Designing a nanobody against the gliding motility lipoprotein GldH

The site on GldH addressed here poses a problem of mixed chemistry. It is a patch of neighbouring β-strands and an adjoining loop, where acidic and basic side chains sit close together around a few greasy ones. A binder has to cover the greasy part, give each charge a suitable partner, and avoid setting like against like. A side chain that suits one spot may be wrong a few ångströms away. The target, GldH, is a lipoprotein from Bacteroidota, associated with the gliding movement of these bacteria. The binder is a nanobody, a single antibody domain that makes contact mainly through three loops, CDR1 to CDR3.

Structures and binding effects alike are computed here; none of them is measured.

Target sequence, GldH: MKKIFLFTMIALFFAGCAKKGNVYEEYYSFDNGLWERFQKLDFEIPVEKPGKLYDIIMVLEYDVNFPEDKIPFHIIMEMPNGEERIKEYHPRIRSHKGSIYGKIEDGKATQEVVLRTKHSFQEEGTAKINIECFYPKYTIKGIYSVGIVMRRSEKE

Starting nanobody: QVQLVESGGGLVQAGGSLRLSCAASESISSFRAMGWFRQAPGPEREFVATIDLRDGWKYYRNSVKGRFTISRDNAKNTVYLQMNNMKPEDTAVYYCAASTTDPSSDEEKYAYWGQGTQVTVSS

The predicted pose of the binder on its target:
Amino acid sequence: MKKIFLFTMIALFFAGCAKKGNVYEEYYSFDNGLWERFQKLDFEIPVEKPGKLYDIIMVLEYDVNFPEDKIPFHIIMEMPNGEERIKEYHPRIRSHKGSIYGKIEDGKATQEVVLRTKHSFQEEGTAKINIECFYPKYTIKGIYSVGIVMRRSEKE
Amino acid sequence: QVQLVESGGGLVQAGGSLRLSCAASESISSFRAMGWFRQAPGPEREFVATIDLRDGWKYYRNSVKGRFTISRDNAKNTVYLQMNNMKPEDTAVYYCAASTTDPSSDEEKYAYWGQGTQVTVSS
Repeated sequence: MKKIFLFTMIALFFAGCAKKGNVYEEYYSFDNGLWERFQKLDFEIPVEKPGKLYDIIMVLEYDVNFPEDKIPFHIIMEMPNGEERIKEYHPRIRSHKGSIYGKIEDGKATQEVVLRTKHSFQEEGTAKINIECFYPKYTIKGIYSVGIVMRRSEKE
Repeated sequence: QVQLVESGGGLVQAGGSLRLSCAASESISSFRAMGWFRQAPGPEREFVATIDLRDGWKYYRNSVKGRFTISRDNAKNTVYLQMNNMKPEDTAVYYCAASTTDPSSDEEKYAYWGQGTQVTVSS
């Protein structure tokens, strides 16, 4: 005889608590800081509340001795309606005096790179971000992770 | 008064390429967005591509992604549409459009329009 147990869960919802936090956060990590360029960096962002404003941020973790002062990225965004948005982006990681811009811990630096501010989606669904690096090697040494964070924009 | 002049239209075989140009009568840096719409026989005008002239983001309708590339040359006050791997459904009159407001796929956001150039893709 199967007994069916009905489990009632009481969920407490916090209405009116509008503290900003990450609504999306995903990372690709590269073993030993070895990024094979043929590995696709694809991010699938569920859009549940169109019309709200979001900041979209690429998060980089790299070796403080990375050989270049800028890292060249090709960023493709596909909107929920299928429209594609594309930009080449060359974030500087090292100043002309040699100072690393990222926050340094244990020979690695973490840096936020703002891709969009106050971005509004026109419809719900899935937004997709593809990130490709145009570094001139098939194996990119000294990048440990690349992530996408999306958070609600702050009001002025 | 702003004038937009398209060129580069014509006849091409399926799989071929064309490059459209849109020359503006004033500096394109005075616009926020500049891009391309097209109108096939019968159907309404549809968005193809636009570029945000302030931040450099390029916007494409889904059906042209990977085949069409929008670009600009500020020194020539010109925006280009490189059309590769063309298909019969790309046959249309292509219009250049410009706006002082944010890029949009909505044609009503564009205040300035060219005369159009015919593009025909033979099967």

Both chains are numbered sequentially from their first residue, so the nanobody numbers do not follow an antibody scheme. On the target, the strands supply Ile75, Met77, Glu83, Glu84, Arg85, Ile86, Lys87, Leu115 and Arg116, and the loops supply Thr117, Lys118 and Gln122. In the starting model, the binder's CDR2 does most of the work. Its Trp57 lies across the target's Ile75, Met77 and Ile86 and the side chains of Arg85, Lys87 and Arg116, while the backbone of its Lys58 hydrogen-bonds to the backbone of the target's Ile86. Each variant below is compared with the working design, meaning the best one so far.

The first variant carries D55H, in CDR2. In the starting nanobody, Asp55 forms a salt bridge with the target's Arg116, and its backbone hydrogen-bonds to the target's Lys87. Following D55H, the complex with the target is predicted to be much less stable, so the starting nanobody remains the working design. The model gives no reliable placement for His55. A likely reason is that histidine, which can take on positive charge, is a poor neighbour for the target's Lys87 and Arg116.

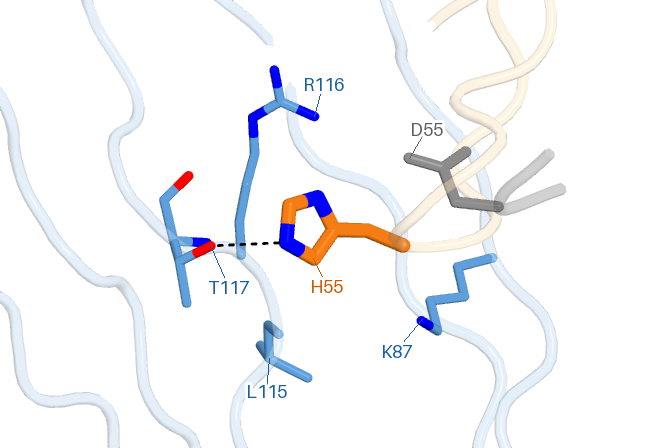
Close-up of D55H with the target's Lys87, Leu115, Arg116 and Thr117; the old side chain is gray, the new one orange and the target's residues blue. Each close-up shows one of several predicted models, with close polar atoms joined by dashes; only those that persist from model to model count as bonds in the text.

The next variant has D55Q at the same position, replacing the acid with a neutral, polar side chain one carbon longer. The interface with the target after D55Q is plausibly about as stable as before, and the working design does not change. The backbone hydrogen bond to the target's Lys87 persists, but the salt bridge with Arg116 is gone, and the binder's Trp57 no longer touches the target's Ile75. Glutamine brings no charge to clash with the basic residues here, which may be why the loss costs so little.

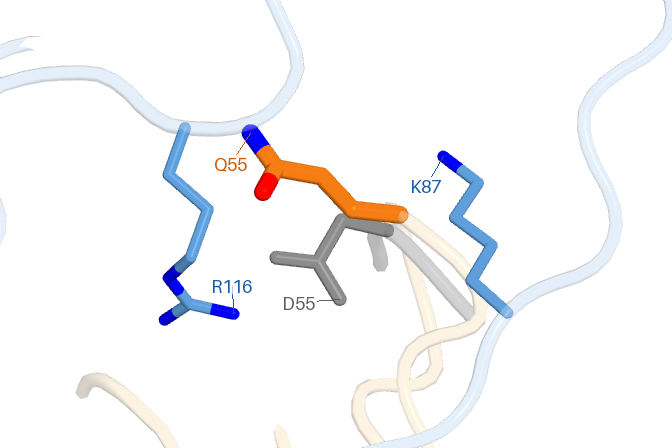
Close-up of D55Q with the target's Lys87 and Arg116.

Two neighbouring CDR2 substitutions come together in the next variant, K58E and Y59T. Lys58 contributes its backbone hydrogen bond to the target's Ile86; Tyr59 rests against the target's Arg85 and hydrogen-bonds to Arg116. In simulations of the complex with the target, the K58E and Y59T variant is predicted to bind less favorably than the working design, which stays in place. Neither new residue is placed with confidence. The pair replaces a basic side chain with an acidic one and a large aromatic one with a small one, but nothing here separates the two effects.

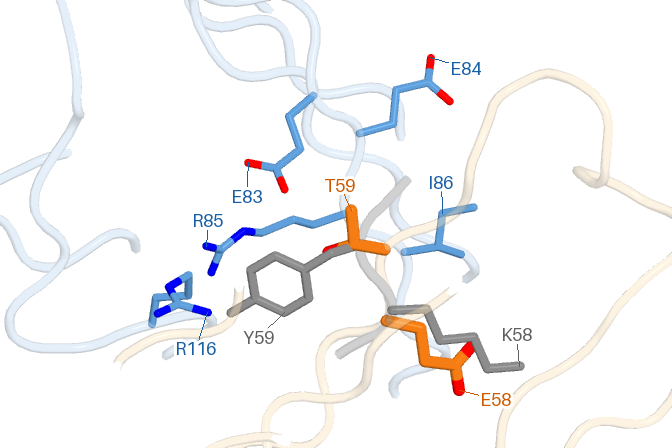
Close-up of K58E and Y59T with the target's Glu83, Glu84, Arg85, Ile86 and Arg116.

Y59K changes Tyr59 alone, exchanging the aromatic ring that meets the target's Arg85 and Arg116 for a flexible, positively charged chain. The binder with Y59K should, by prediction, bind the target less avidly than the working design, so Tyr59 stays. Lys59 has no dependable position in the model. The likely difficulty is like charge, since lysine would replace tyrosine beside two arginines.

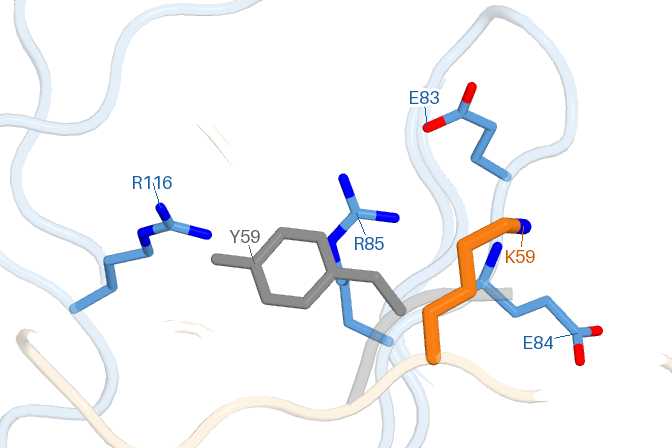
Close-up of Y59K with the target's Glu83, Glu84, Arg85 and Arg116.

Y59I puts a branched, purely greasy side chain at the same place, where tyrosine offers both a ring and a hydroxyl to the target's Arg85 and Arg116. Here's the takeaway for Y59I: predicted binding deteriorates, and the working design is again unchanged. The model cannot settle where Ile59 goes. Isoleucine cannot make a side-chain hydrogen bond, which probably leaves it poorly matched to such charged surroundings.

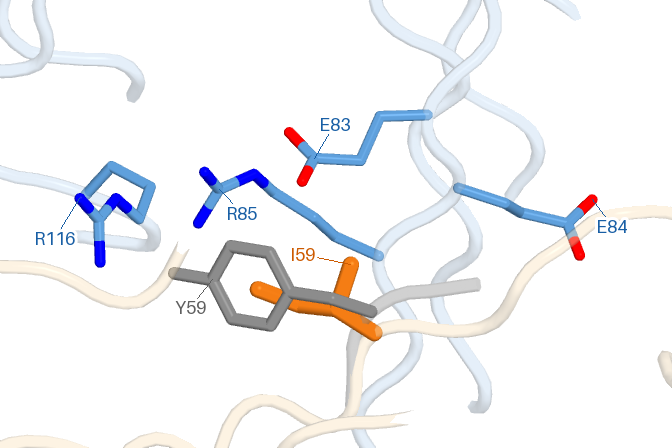
Close-up of Y59I with the target's Glu83, Glu84, Arg85 and Arg116.

S105F moves to CDR3, where the small Ser105 hydrogen-bonds to the target's Glu83. Phenylalanine is much larger and has no polar group on its side chain. S105F leaves the nanobody a much weaker binder in the predictions, and it is not carried forward. Phe105 has no trustworthy pose. The likely reason is that a bulky, greasy ring cannot replace serine's hydrogen bond to an acidic residue.

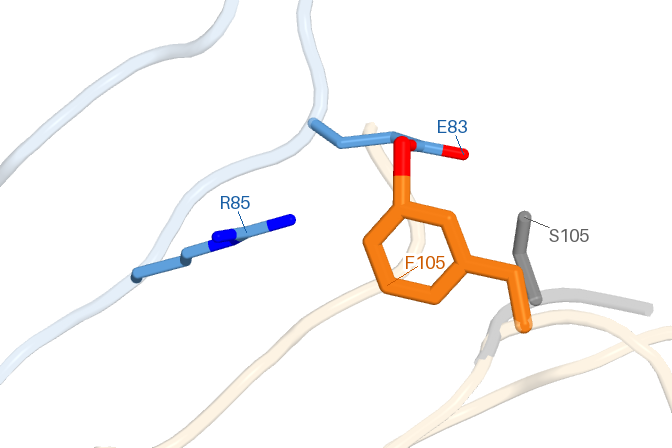
Close-up of S105F with the target's Glu83 and Arg85.

P103D is also in CDR3. Pro103 makes no steady contact with the target, so the substitution introduces a negative charge where the residue had been idle. Following P103D, the complex with the target is predicted to be more stable, and this variant becomes the working design. Asp103 forms salt bridges with the target's Arg85 and Arg116, the probable source of the gain. The whole pose also shifts: the binder's Asp52 now pairs with the target's Arg116 and Tyr59 reaches Glu83, while Tyr60, Asn62 and Lys65 in the framework each give up a contact.

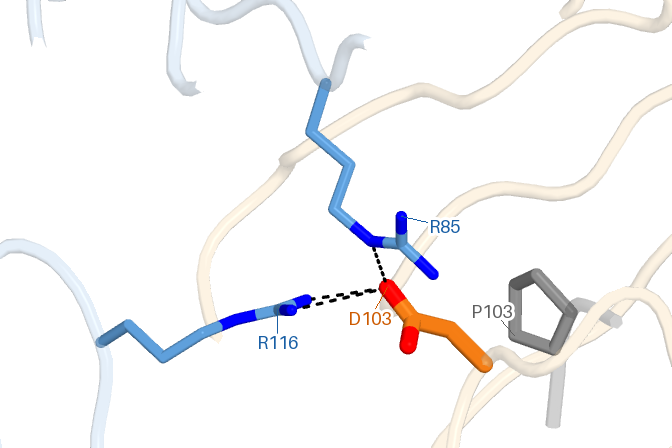
Close-up of P103D with the target's Arg85 and Arg116.

W57L changes the centre of CDR2. In the working design, Trp57 covers the target's Ile75, Met77, Arg85, Ile86, Lys87 and Arg116, and its side chain also hydrogen-bonds to the backbone of the target's Leu115. Leucine is greasy too, but smaller and without a ring. The interface with the target after W57L is plausibly much less stable, so Trp57 is retained. No confident position emerges for Leu57. Leucine probably cannot cover so broad a surface, and it cannot make the hydrogen bond at all.

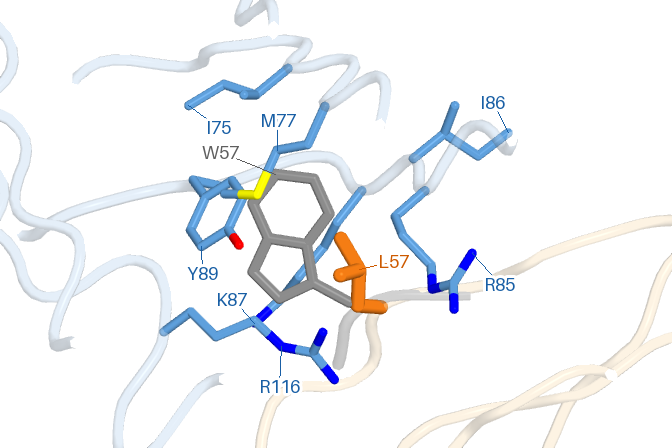
Close-up of W57L with the target's Ile75, Met77, Arg85, Ile86, Lys87, Tyr89 and Arg116.

R54G removes a whole side chain from CDR2. Arg54 sits at the rim, only grazing the target's Thr117 and Lys118. In simulations of the complex with the target, the R54G variant is predicted to bind about as favorably as the working design, which is kept as it was. Gly54 makes no steady contact with the target. Arginine was contributing so little here that there was probably not much to lose.

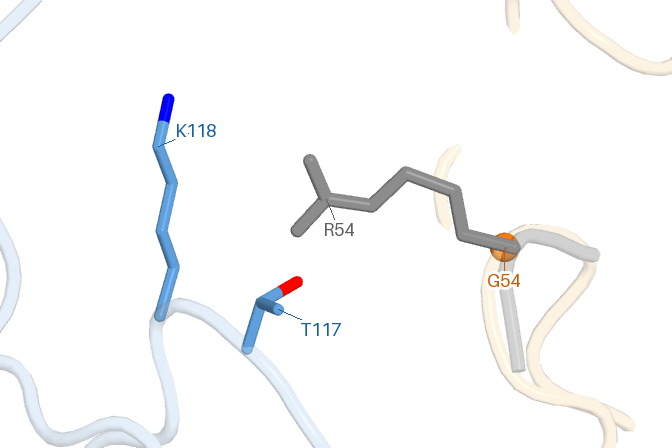
Close-up of R54G with the target's Thr117 and Lys118.

R54S puts a small polar side chain in place of the same Arg54, with its glancing contacts to the target's Thr117 and Lys118. The binder with R54S should bind the target about as avidly as the working design, according to the model, and it is not carried forward. Ser54 finds no lasting contact either. A short side chain at this edge probably does not reach far enough to matter.

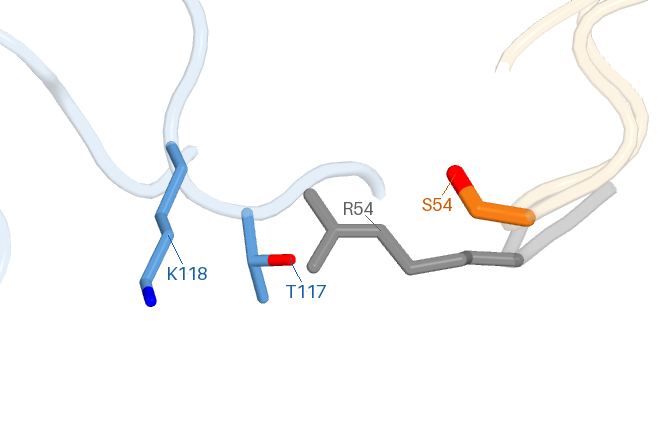
Close-up of R54S with the target's Thr117 and Lys118.

S105L returns to CDR3. Since the pose shifted, Ser105 has only a slight contact with the target's Glu83, and leucine would offer more greasy surface there. Here's the takeaway for S105L: predicted binding deteriorates, and Ser105 stays. Leu105 does lie against the target's Glu83, and the binder's Arg54 and Tyr59 pick up contacts as well, so a longer list of contacts does not mean a better interface. Greasy surface against a charged glutamate is probably a poor match.

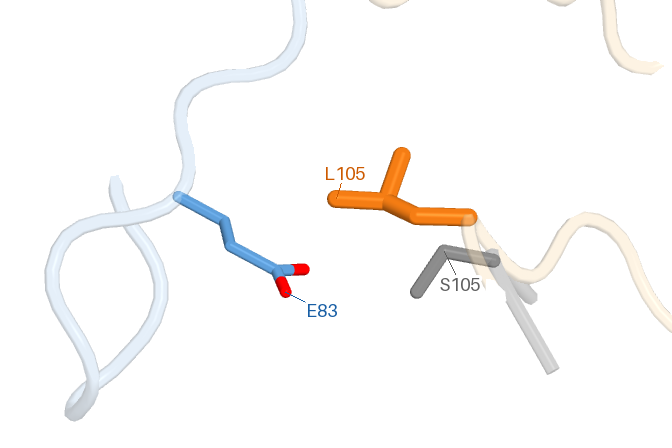
Close-up of S105L with the target's Glu83.

Y59D places an acid in CDR2. In the working design, Tyr59 hydrogen-bonds to the target's Glu83 and rests against both Glu83 and Arg85. Y59D leaves the nanobody a much weaker binder in the predictions, and the working design stands. Asp59 is not confidently placed. Aspartate could in principle attract the target's Arg85, but it would also face Glu83, and repulsion between the two acids is the likely problem.

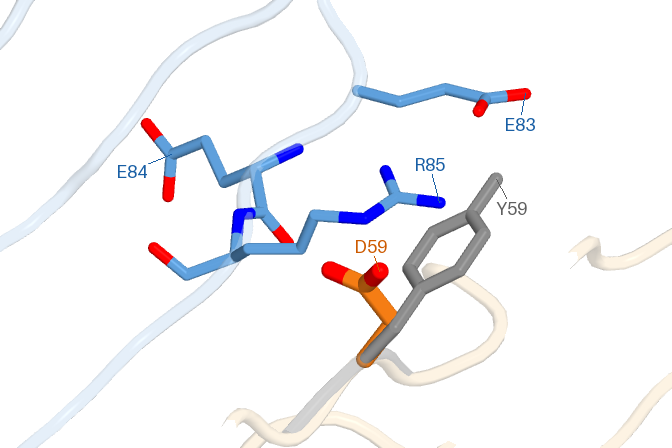
Close-up of Y59D, laid onto the earlier design's pose, with the target's Glu83, Glu84 and Arg85.

D55Q is now tried again, this time in the background that contains Asp103. Asp55 still has its salt bridge with the target's Arg116 and its backbone hydrogen bond to Lys87. Following D55Q, the complex with the target is predicted to be more stable, and the substitution joins the working design. Gln55 keeps the backbone bond, hydrogen-bonds to both the side chain and the backbone of the target's Thr117, and lies against Leu115, Arg116 and Thr117. The binder's Asp52 loses its salt bridge with Arg116. Plausibly, with Asp103 already pairing with Arg116, a neutral side chain that can hydrogen-bond is worth more here than another acid.

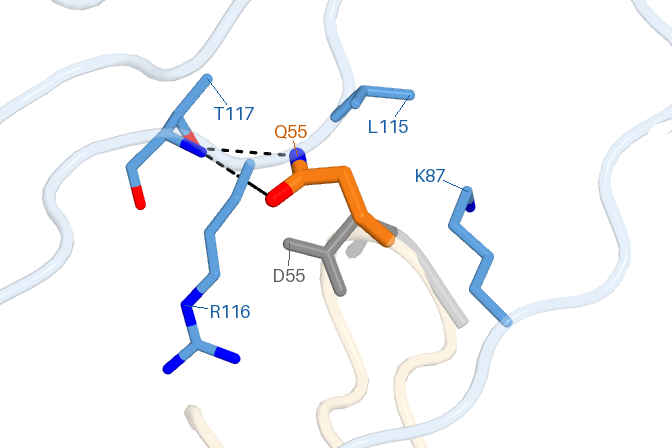
Close-up of D55Q with the target's Lys87, Leu115, Arg116 and Thr117.

The next variant combines R32P in CDR1 with R54S in CDR2. Arg32 hydrogen-bonds to the backbone of the target's Thr117 and Lys118, although it also sits near the like-charged Arg116; Arg54 still only grazes the loop. The interface with the target after R32P and R54S is plausibly less stable, so both arginines remain. Neither Pro32 nor Ser54 makes a steady contact, and the binder's Tyr59 loses its hydrogen bond to Glu83. R54S alone was close to neutral in the preceding background, which points towards the loss of Arg32's hydrogen bonds without proving it.

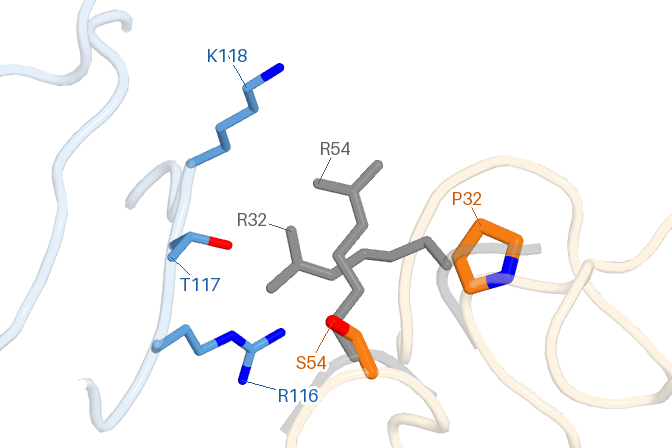
Close-up of R32P and R54S with the target's Arg116, Thr117 and Lys118.

Another CDR2 pair follows, G56L and Y59N. Gly56 has only marginal contact with the target's Ile86 and Lys87, while Tyr59 hydrogen-bonds to Glu83 and rests against Glu83 and Arg85. In simulations of the complex with the target, the G56L and Y59N variant is predicted to bind more favorably than the working design, and it becomes the new one. Asn59 retains all of tyrosine's listed contacts with a smaller side chain, and Leu56 just brushes Ile86. Elsewhere, the backbone of the binder's Ser105 gains a hydrogen bond to Glu83. The contacts do not show which substitution helps, or whether both are needed.

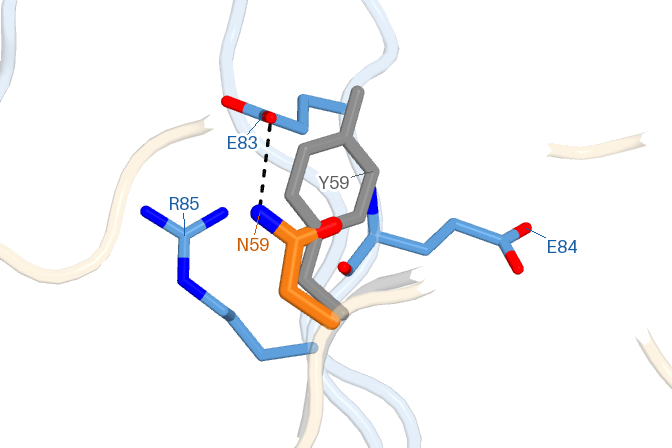
Close-up of Y59N with the target's Glu83, Glu84 and Arg85.

R54K keeps the positive charge at the rim of CDR2 but changes its shape; Arg54 still does no more than skim the target's Thr117 and Lys118. The binder with R54K should, by prediction, bind the target about as avidly as the working design, which is left alone. Lys54 has no steady contact, though the binder's Gln55 now touches Thr117. The position probably lies too far out for either the charge or the shape of its side chain to count for much.

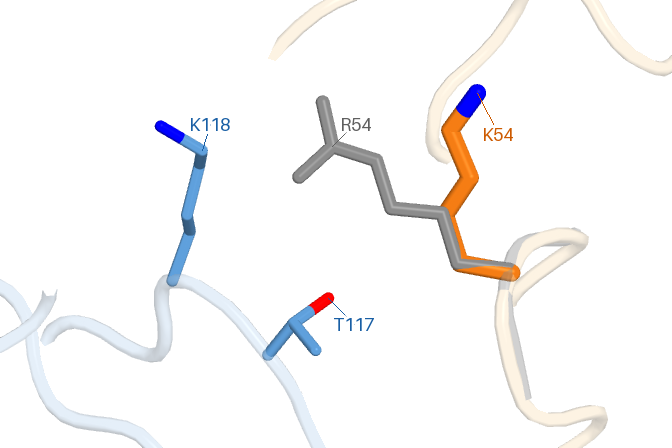
Close-up of R54K with the target's Thr117 and Lys118.

D103T exchanges the acid in CDR3 for a neutral residue. Asp103 rests against the target's Arg85 and forms salt bridges with both Arg85 and Arg116. Here's the takeaway for D103T: predicted binding deteriorates sharply, and Asp103 stays. Thr103 still hydrogen-bonds to Arg116, but the binder's Arg32 loses its bonds to the loop backbone. New contacts from the binder's Phe47 and Tyr60 do not make up the difference. The likely reason is that threonine has no negative charge to offer two arginines.

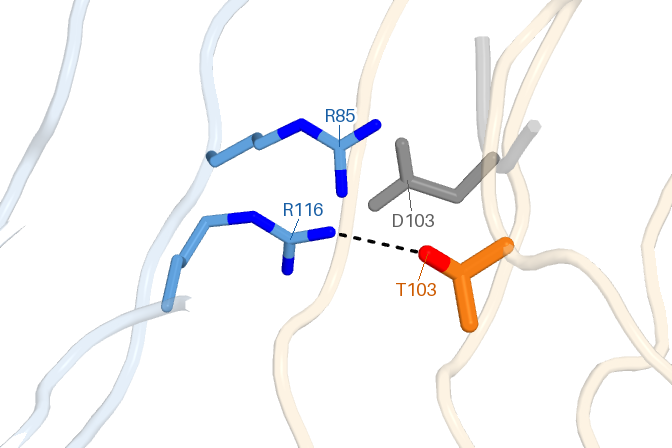
Close-up of D103T with the target's Arg85 and Arg116.

The best design is therefore the one carrying P103D, D55Q, G56L and Y59N, and it is predicted to bind far better than the starting nanobody.

Final nanobody: QVQLVESGGGLVQAGGSLRLSCAASESISSFRAMGWFRQAPGPEREFVATIDLRQLWKNYRNSVKGRFTISRDNAKNTVYLQMNNMKPEDTAVYYCAASTTDDSSDEEKYAYWGQGTQVTVSS

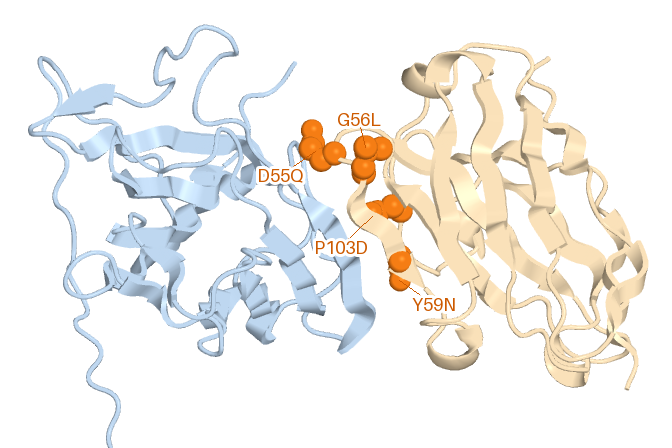
The whole final complex, with the target in pale blue, the binder in pale orange, and the side chains that differ from the start shown as orange spheres.

What the predictions favor at this site is a large aromatic anchor with well-matched polar contacts around it. Position 57 of the binder wants tryptophan, which spans the target's greasy patch and the charged chains beside it; leucine is too small a substitute. Position 103 wants an acid to face the target's Arg85 and Arg116, and a neutral hydrogen-bonding residue falls well short. Position 105 wants to stay small and polar beside Glu83, since both greasy replacements do worse.

Position 59 seems to need a neutral side chain that can hydrogen-bond to Glu83. Tyrosine serves, and asparagine appears in the best design, though its benefit cannot be separated from that of G56L. Lysine, isoleucine and aspartate all do worse there, and threonine was tried only alongside K58E. At position 55, glutamine suits the target's Thr117 once Asp103 is present, but is merely neutral without it; histidine is best avoided. Arg32 appears worth keeping for its hold on the loop backbone, though it was only changed together with Arg54. Position 54 tolerates glycine, serine or lysine, so it offers little to gain from these changes. The broader lesson is to match charge and polarity before adding bulk, and to test a substitution again once its surroundings have changed.